Scientist: The target is an acetyltransferase, possibly just one domain of it: MSTVEPNVILRGGPSTYLSEEQRICHVERLDEKLKLPRGDRYEHFEPTAESEVHEGVALRVFTWTGATQFAE

The starting binder is a nanobody, numbered sequentially along its chain: EVQLVESGGGLVQPGGSLRLSCAASGFLSSQHTIGWFRQAPGQEREFVAWIFNFNGGAYYSDSAKGRFTISRDNAKNTVYLQMNSLKPEDTGVYFCAKLEIPNSGSQDDISWGQGTQVTVSS

Folding the sequences together gives this model.
Amino acid sequence: MSTVEPNVILRGGPSTYLSEEQRICHVERLDEKLKLPRGDRYEHFEPTAESEVHEGVALRVFTWTGATQFAE
Amino acid sequence: EVQLVESGGGLVQPGGSLRLSCAASGFLSSQHTIGWFRQAPGQEREFVAWIFNFNGGAYYSDSAKGRFTISRDNAKNTVYLQMNSLKPEDTGVYFCAKLEIPNSGSQDDISWGQGTQVTVSS
Repeated sequence: MSTVEPNVILRGGPSTYLSEEQRICHVERLDEKLKLPRGDRYEHFEPTAESEVHEGVALRVFTWTGATQFAE
Repeated sequence: EVQLVESGGGLVQPGGSLRLSCAASGFLSSQHTIGWFRQAPGQEREFVAWIFNFNGGAYYSDSAKGRFTISRDNAKNTVYLQMNSLKPEDTGVYFCAKLEIPNSGSQDDISWGQGTQVTVSS
């Protein structure tokens, strides 16, 4: 039952991967890129200097930069 | 110590249903992206579904869409895969998978469960 406040919005990437609601998320480090799973691949999102306000909450924009395969 | 224990596999007729469970211990399932992969004999392990920690949403393979539903029960620290309209091609060992909390490239860790056998036979 833990809730985590969102701090990031994800932009770009495959249009069929995440809905707009799913693009709002929480990350622990706002200065490091994210690797998010899509099937057996990772989609990479990197931080930008931009922010967007959604329902009174400032969200740092991360932008898609590509994909890699799972290491194993 | 981190463990993923799958259960709920078995033999079922085509068109039948099964619910797989992935019980987590040593960590909170709500803090991780958890999912299911499957492997048929002689085949590579293939993706079935993810339930995300960062937004609570789900993502399915094309073969799973419309037939399978992944869910999370935080009170029981367990992730489920409800499988309906099962076909012989769904036969295989189903593995629960745990990803680390999303972060830039420091680790590509996936923890796997032991697997549970699902057999769909006429």

Colleague: Every structure, and every gain, loss or unchanged result, is a computed estimate rather than a measurement.

Scientist: The first round makes L99→T and P102→L in the binder's CDR3. With no reliable starting pose, neither old residue has contacts to assign. What happens?

Colleague: Predicted affinity is higher, so this becomes the reference, the design that further replacements build on and are compared with. T99 rests against target P37 and Y42 and hydrogen-bonds to Y42, while L102 only grazes the target. A small polar side chain may suit that spot, but neither replacement is tested alone.

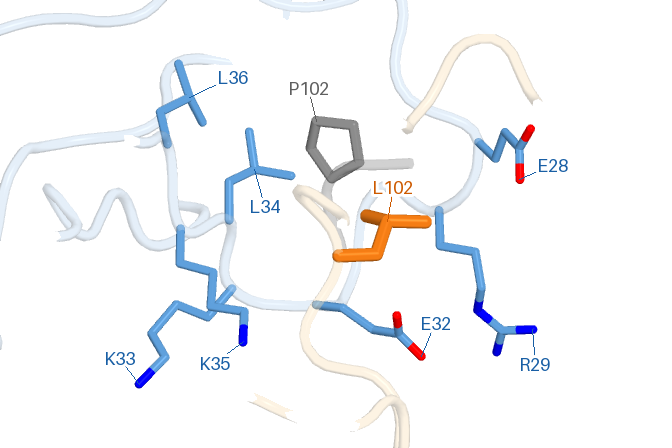
P102→L beside target E28, R29 and E32 through L36, with the old side chain gray, the new one orange and target residues blue. In every panel, a dashed line is a polar contact in that particular model; the discussion ignores those that don't recur across predictions.

Scientist: Binder I110, in CDR3, lies against target F70. What does I110→N do?

Colleague: It gives lower predicted affinity, and the reference stays. The nanobody can no longer be placed reliably. Polar asparagine is probably a poor substitute for a hydrophobic side chain against that aromatic ring.

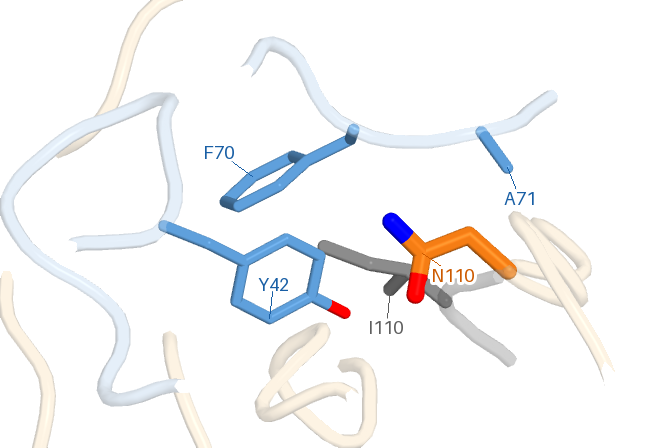
I110→N laid onto the earlier design's pose, near target Y42, F70 and A71.

Scientist: Next come T33→V in CDR1, with N55→L and A58→V in CDR2. T33 touches target P37, N55 hydrogen-bonds to the backbone of target Q22, and A58 brushes Q22.

Colleague: Predicted affinity is about the same, so none is kept. V33 still meets P37, L55 trades its hydrogen bond for packing on target C25, and the V58 backbone bonds to Q22. Gains and losses may cancel.

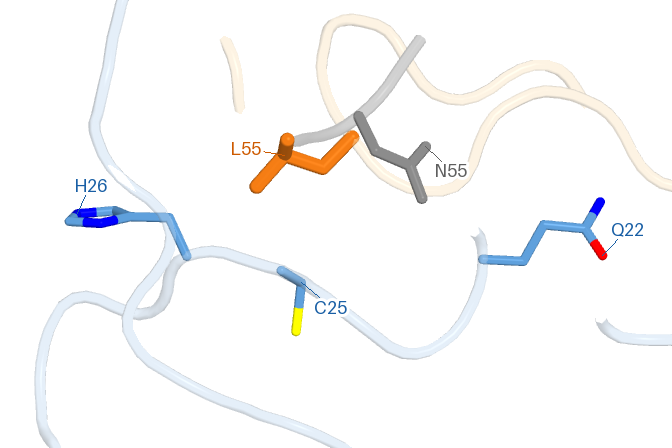
N55→L with target Q22, C25 and H26.

Scientist: What about F52→Y and G57→A in CDR2, plus N103→D in CDR3? F52 sits on target Y17 and P37, G57 hardly reaches Q22, and N103 contacts K33, pairing backbone to backbone.

Colleague: Modelled affinity is higher, making this the reference. Y52 keeps the packing and adds hydrogen bonds to target Y17 and the P37 backbone. A57 leans on Q22, and D103 adds contact with L34 and K35 and a hydrogen bond to H44. Satisfying polar groups without sacrificing packing plausibly helps, though the credit cannot be divided.

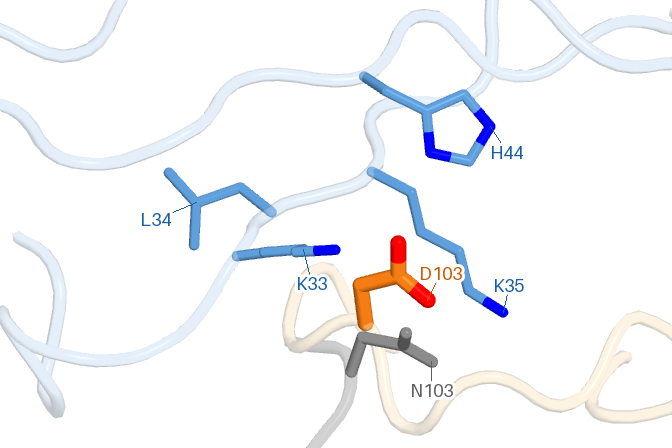
N103→D with target K33, L34, K35 and H44.

Scientist: Now T33→A, F54→I, E100→N and Q107→D, across the binder's three loops. T33 contacts target P37, F54 covers C25 and L36, E100 skims K35, and Q107 meets A71.

Colleague: All four enter the reference, as predicted affinity is higher. I54 retains the packing and gains a backbone hydrogen bond with target H26. A33 and N100 touch what their predecessors did, and D107 has no lasting contact. The smaller isoleucine may let the backbones approach, but its effect is not isolated.

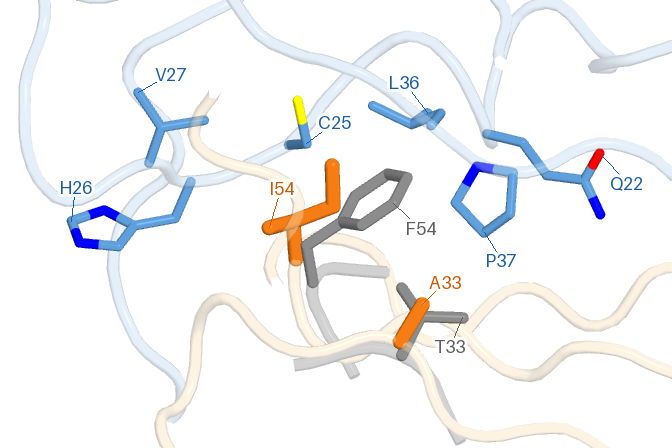
F54→I and T33→A with target Q22, C25, H26, V27, L36 and P37.

Scientist: How do Y52→F, I101→L and I110→L fare? Y52 bonds to target Y17 and P37, I101 in CDR3 pairs with the K35 backbone and touches L36, and I110 rests on F70.

Colleague: Computed affinity is lower, so they are dropped. F52 keeps only its P37 packing. L101 holds the backbone pairing but shifts to P37, and L110 stays on F70. Losing the tyrosine hydroxyl is a likely contributor.

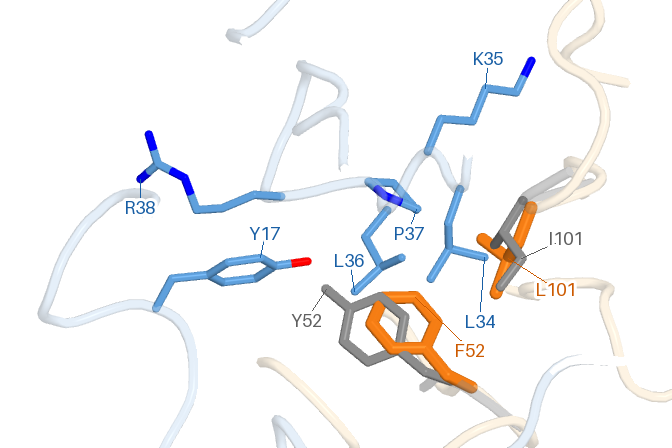
I101→L and Y52→F with target Y17 and L34 through R38.

Scientist: Take W50→H in CDR2 with I101→D, S104→H and D109→L in CDR3. W50 packs against target P37 and F70 and bonds to the G39 backbone. I101 engages K35 and L36, S104 bonds to E32, and D109 grazes Y42 and A71.

Colleague: The reference stands, because predicted affinity is lower. H50 keeps P37 and G39 but exchanges F70 for R38. D101 loses the backbone pairing, H104 has no stable contact, and L109 remains marginal. Shrinking the aromatic ring and putting a charge near target leucines could both hurt.

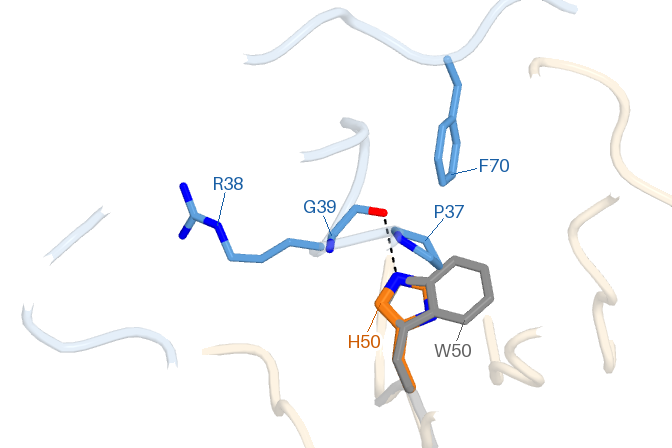
W50→H with target P37, R38, G39 and F70.

Scientist: And S29→Y, Q31→L and A33→G in CDR1, with N100→V? S29 brushes target E28, Q31 lies on V27 and E28, A33 meets P37, and N100 skims K35.

Colleague: Predicted affinity is far lower, and the set is discarded. No dependable pose emerges, so contacts cannot tell us which replacement is responsible.

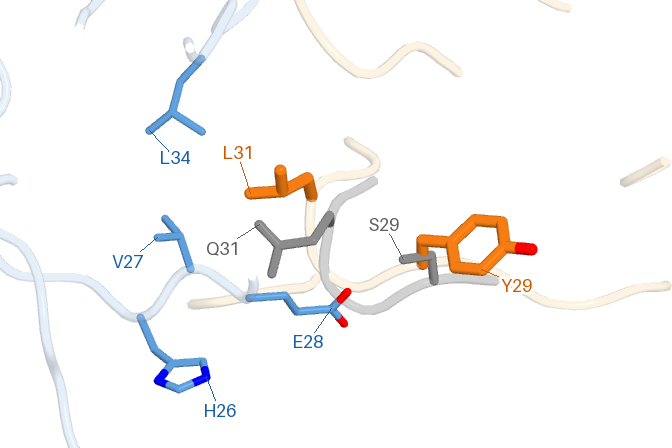
Q31→L and S29→Y laid onto the earlier design's pose, near target H26, V27, E28 and L34.

Scientist: Binder G105, in CDR3, makes no consistent target contact. What comes of G105→S?

Colleague: Expected affinity is essentially unchanged, and glycine stays. Serine finds no steady partner either, which may be why it matters little.

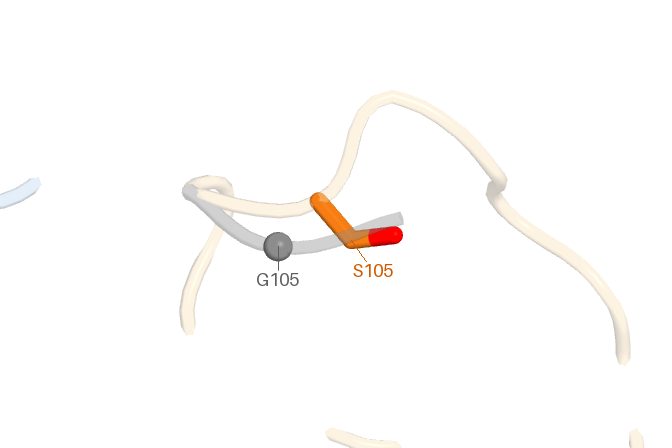
G105→S, with no target residue close enough to draw.

Scientist: Binder H32, in CDR1, also lacks a steady contact. What about H32→D?

Colleague: Predicted affinity is higher, and D32 joins the reference. It has no regular target contact itself. Binder I101 now also reaches target L34, so the effect could be indirect, but the contacts do not really explain it.

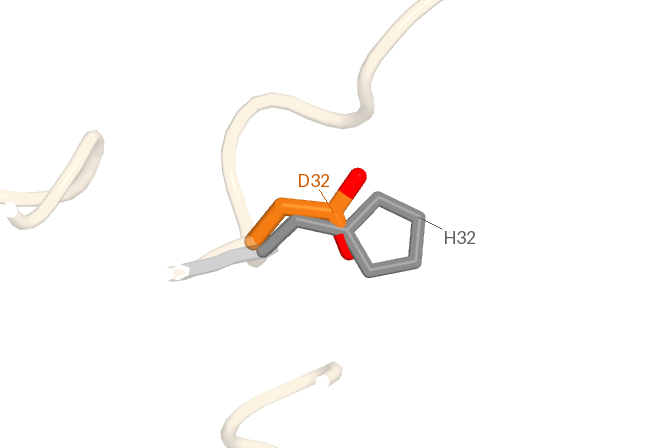
H32→D, with no target residue close enough to draw.

Scientist: This round pairs A58→T with S106→P. A58 only brushes target Q22, and S106, in CDR3, has no regular partner.

Colleague: Modelled affinity stays about level, so the reference is unchanged. T58 still just brushes Q22, and P106 gains no partner. Both probably contribute little here.

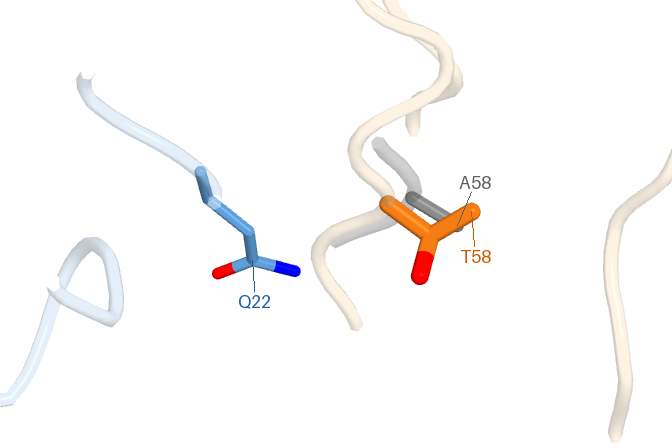
A58→T beside target Q22.

Scientist: What of I101→P and D108→P in CDR3? I101 covers target L34 and L36 and pairs with the K35 backbone. D108 touches K35, and its backbone bonds to Y42.

Colleague: Predicted affinity is lower, and neither is retained. P101 still bonds to K35 but leaves the leucines, P108 disengages, and binder T99 loses its bond to Y42. Proline restricts the backbone and lacks an amide hydrogen, which may distort this stretch.

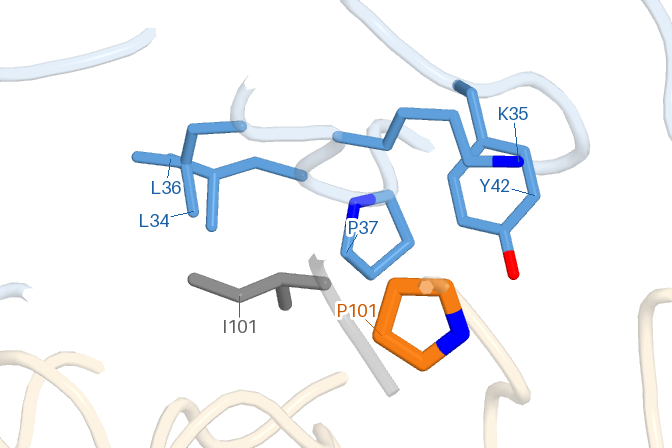
I101→P with target L34 through P37 and Y42.

Scientist: Then Y52→E alone, where the binder's tyrosine both packs and hydrogen-bonds with target Y17 and P37?

Colleague: Tyrosine stays, since computed affinity is lower with glutamate. E52 forms a salt bridge to target R38 but gives up those earlier contacts. A charge pair apparently cannot replace a well-seated ring bearing a hydrogen-bond donor.

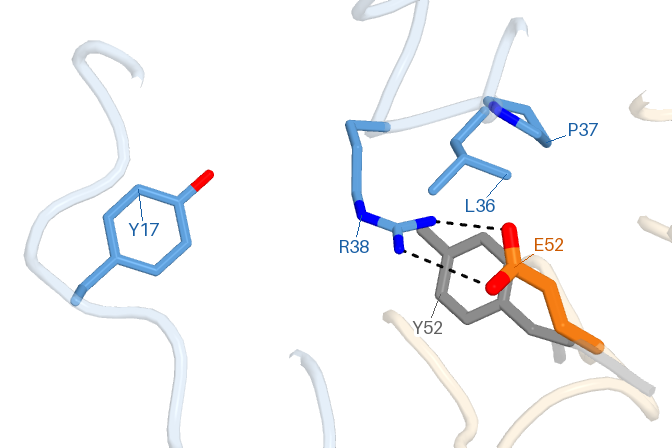
Y52→E with target Y17, L36, P37 and R38.

Scientist: Consider Q31→S, Y52→W, T99→V and S106→P. Q31 touches target E28, Y52 holds Y17 and P37, T99 meets P37 and bonds to Y42, and S106 has no steady partner.

Colleague: There is little difference in predicted affinity, so the reference holds. W52 packs against target L18, L36 and P37 and preserves the bond to the P37 backbone, suggesting another aromatic donor can serve. V99 keeps the packing without the hydrogen bond, while S31 and P106 make only glancing contact.

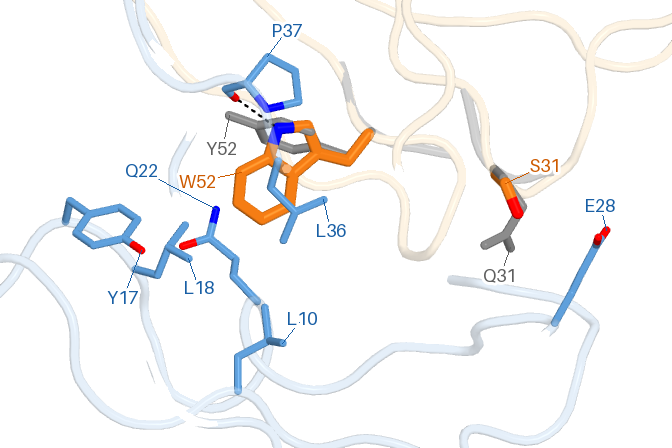
Y52→W and Q31→S with target Y17, L18, E28, L36 and P37 among the residues drawn.

Scientist: Binder D103 pairs with the backbone of target K33, lies along K33 to K35 and bonds to H44. How does D103→S compare?

Colleague: Predicted affinity is similar, and aspartate remains. S103 loses L34, K35 and H44, but keeps the backbone pairing and adds a side-chain bond to the K33 backbone. The pairing may matter more than the side chain.

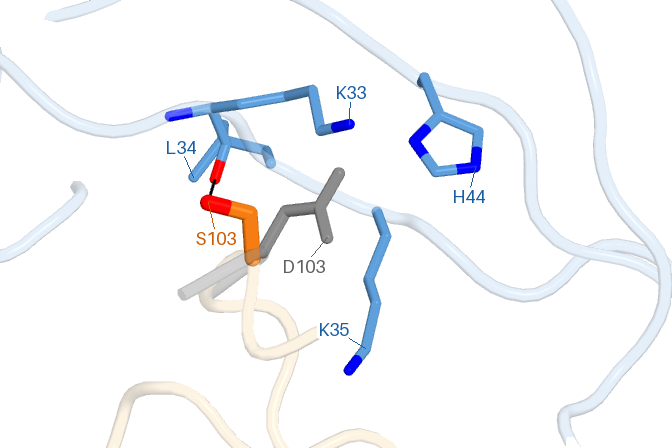
D103→S with target K33, L34, K35 and H44.

Scientist: Next are I54→L, N55→F, L102→F and D109→Y. I54 touches target C25 and L36 and pairs with H26, N55 bonds to Q22 and meets C25, L102 skims R29 and E32 through K35, and D109 rests on A71.

Colleague: Modelled affinity is much lower, so none carries forward. F55 spreads over target L18, Q22, C25 and L36, and F102 over V27, R29 and L34, while Y109 makes only light contact. The bonds to the H26 and Q22 backbones disappear, and the added packing seemingly fails to compensate.

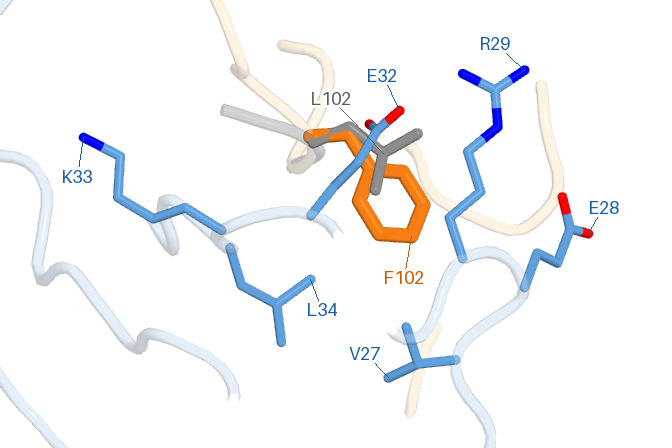
L102→F with target V27 through R29 and E32 through L34.

Scientist: What about T99→W with I101→Q? T99 sits on target P37 and Y42, bonding to the latter, and I101 spans L34 to L36.

Colleague: The pair has lower predicted affinity and is set aside. W99 contacts target K35, P37, Y42 and F70, but Q101 keeps only K35 packing, losing the leucines and the backbone pairing. Either tryptophan's bulk or glutamine's polarity could be unseating the loop.

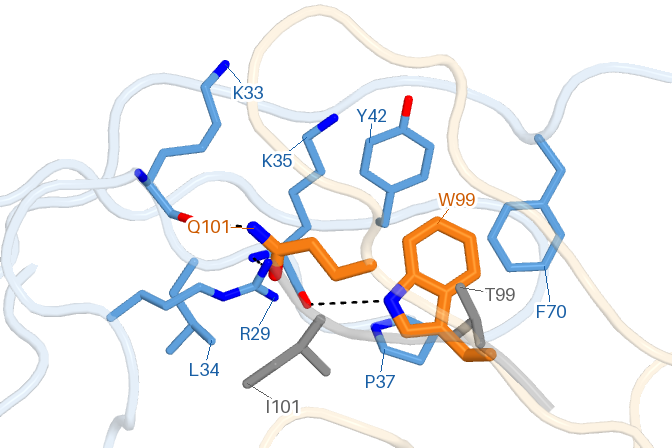
I101→Q and T99→W with target R29, K33 through K35, P37, Y42 and F70.

Scientist: Now G105→T with S106→P, where neither binder residue touches the target consistently.

Colleague: Predicted affinity is higher, giving a new reference. Both new residues hydrogen-bond to target K35 through their backbones, and T105 also does so through its side chain. Proline appeared earlier in neutral rounds, so threonine or the combination may be shaping the loop around the lysine.

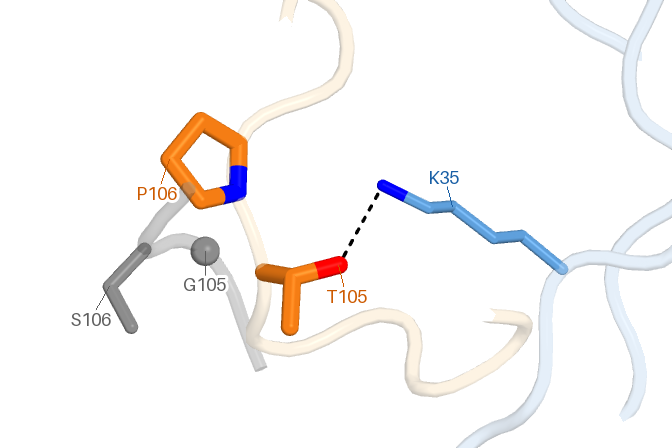
G105→T and S106→P beside target K35.

Scientist: And I54→L, N55→Q, Y59→D and S104→T? I54 holds target C25, H26 and L36, and N55 engages Q22 and C25. Y59, in CDR2, lies on Y17 and R38 and bonds to R38, while S104 grazes E32.

Colleague: Computed affinity is lower, leaving the reference in place. L54 loses the H26 backbone pairing, and Q55 scarcely touches the target. D59 makes a salt bridge with R38 and T104 meets E32, but both D59 and binder Y52 are now out of contact with target Y17. CDR2 probably sits less well, though no single replacement can be blamed.

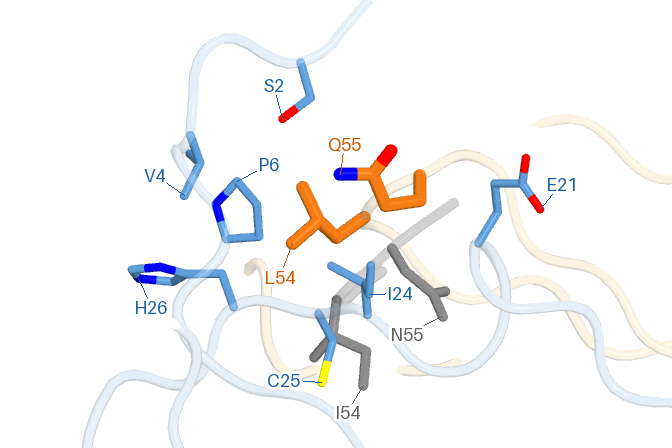
I54→L and N55→Q with target S2, V4, P6, E21 and I24 through H26.

Scientist: Which design is best overall?

Colleague: The one completed by G105→T and S106→P. Its predicted affinity is far higher than the starting design's, with moderate confidence in the modelled interface. Its sequence is: EVQLVESGGGLVQPGGSLRLSCAASGFLSSQDAIGWFRQAPGQEREFVAWIYNINGAAYYSDSAKGRFTISRDNAKNTVYLQMNSLKPEDTGVYFCAKTNILDSTPDDDISWGQGTQVTVSS

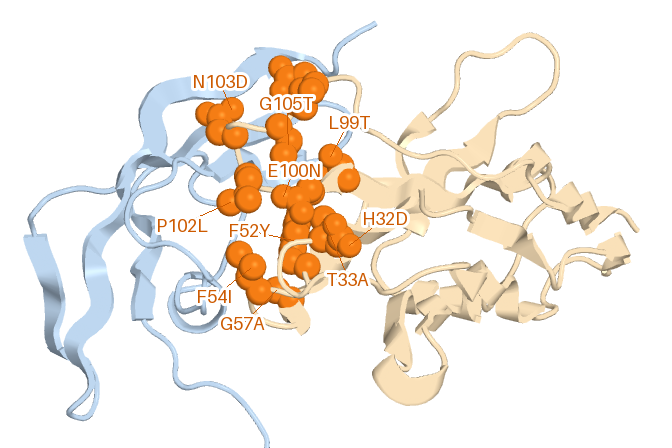
The final complex, with the target pale blue, the binder pale orange and side chains that differ from the start as orange spheres.

Scientist: So what does this target want from a binder?

Colleague: The predictions favor hydrophobic cover over target L34, L36, P37 and F70, combined with hydrogen bonds to the target's backbone. On the binder, that means tryptophan at 50, an aromatic donor such as tyrosine at 52, and a hydrophobic side chain at 110, with framework F37 also against F70. Compact residues at 33 and 99 fit beside target P37, and binder Y59 spans target Y17 and R38.

Binder positions 54, 101 and 103 pair with the backbones of target H26, K35 and K33. Isoleucine appears preferred at 54 and 101, though neither is changed alone, while 103 accepts aspartate or serine. Target K35 is met by binder T105 and P106 and by salt bridges from D107 and D109. In CDR1, polar S30 and Q31 engage target E28, and aspartate is favored at 32 for unclear reasons.

The predictions argue against glutamate at 52, asparagine at 110, and combinations that pull 101 off the target's leucines. Extra bulk or a new salt bridge tends not to pay when it costs an existing hydrogen bond to the target's backbone.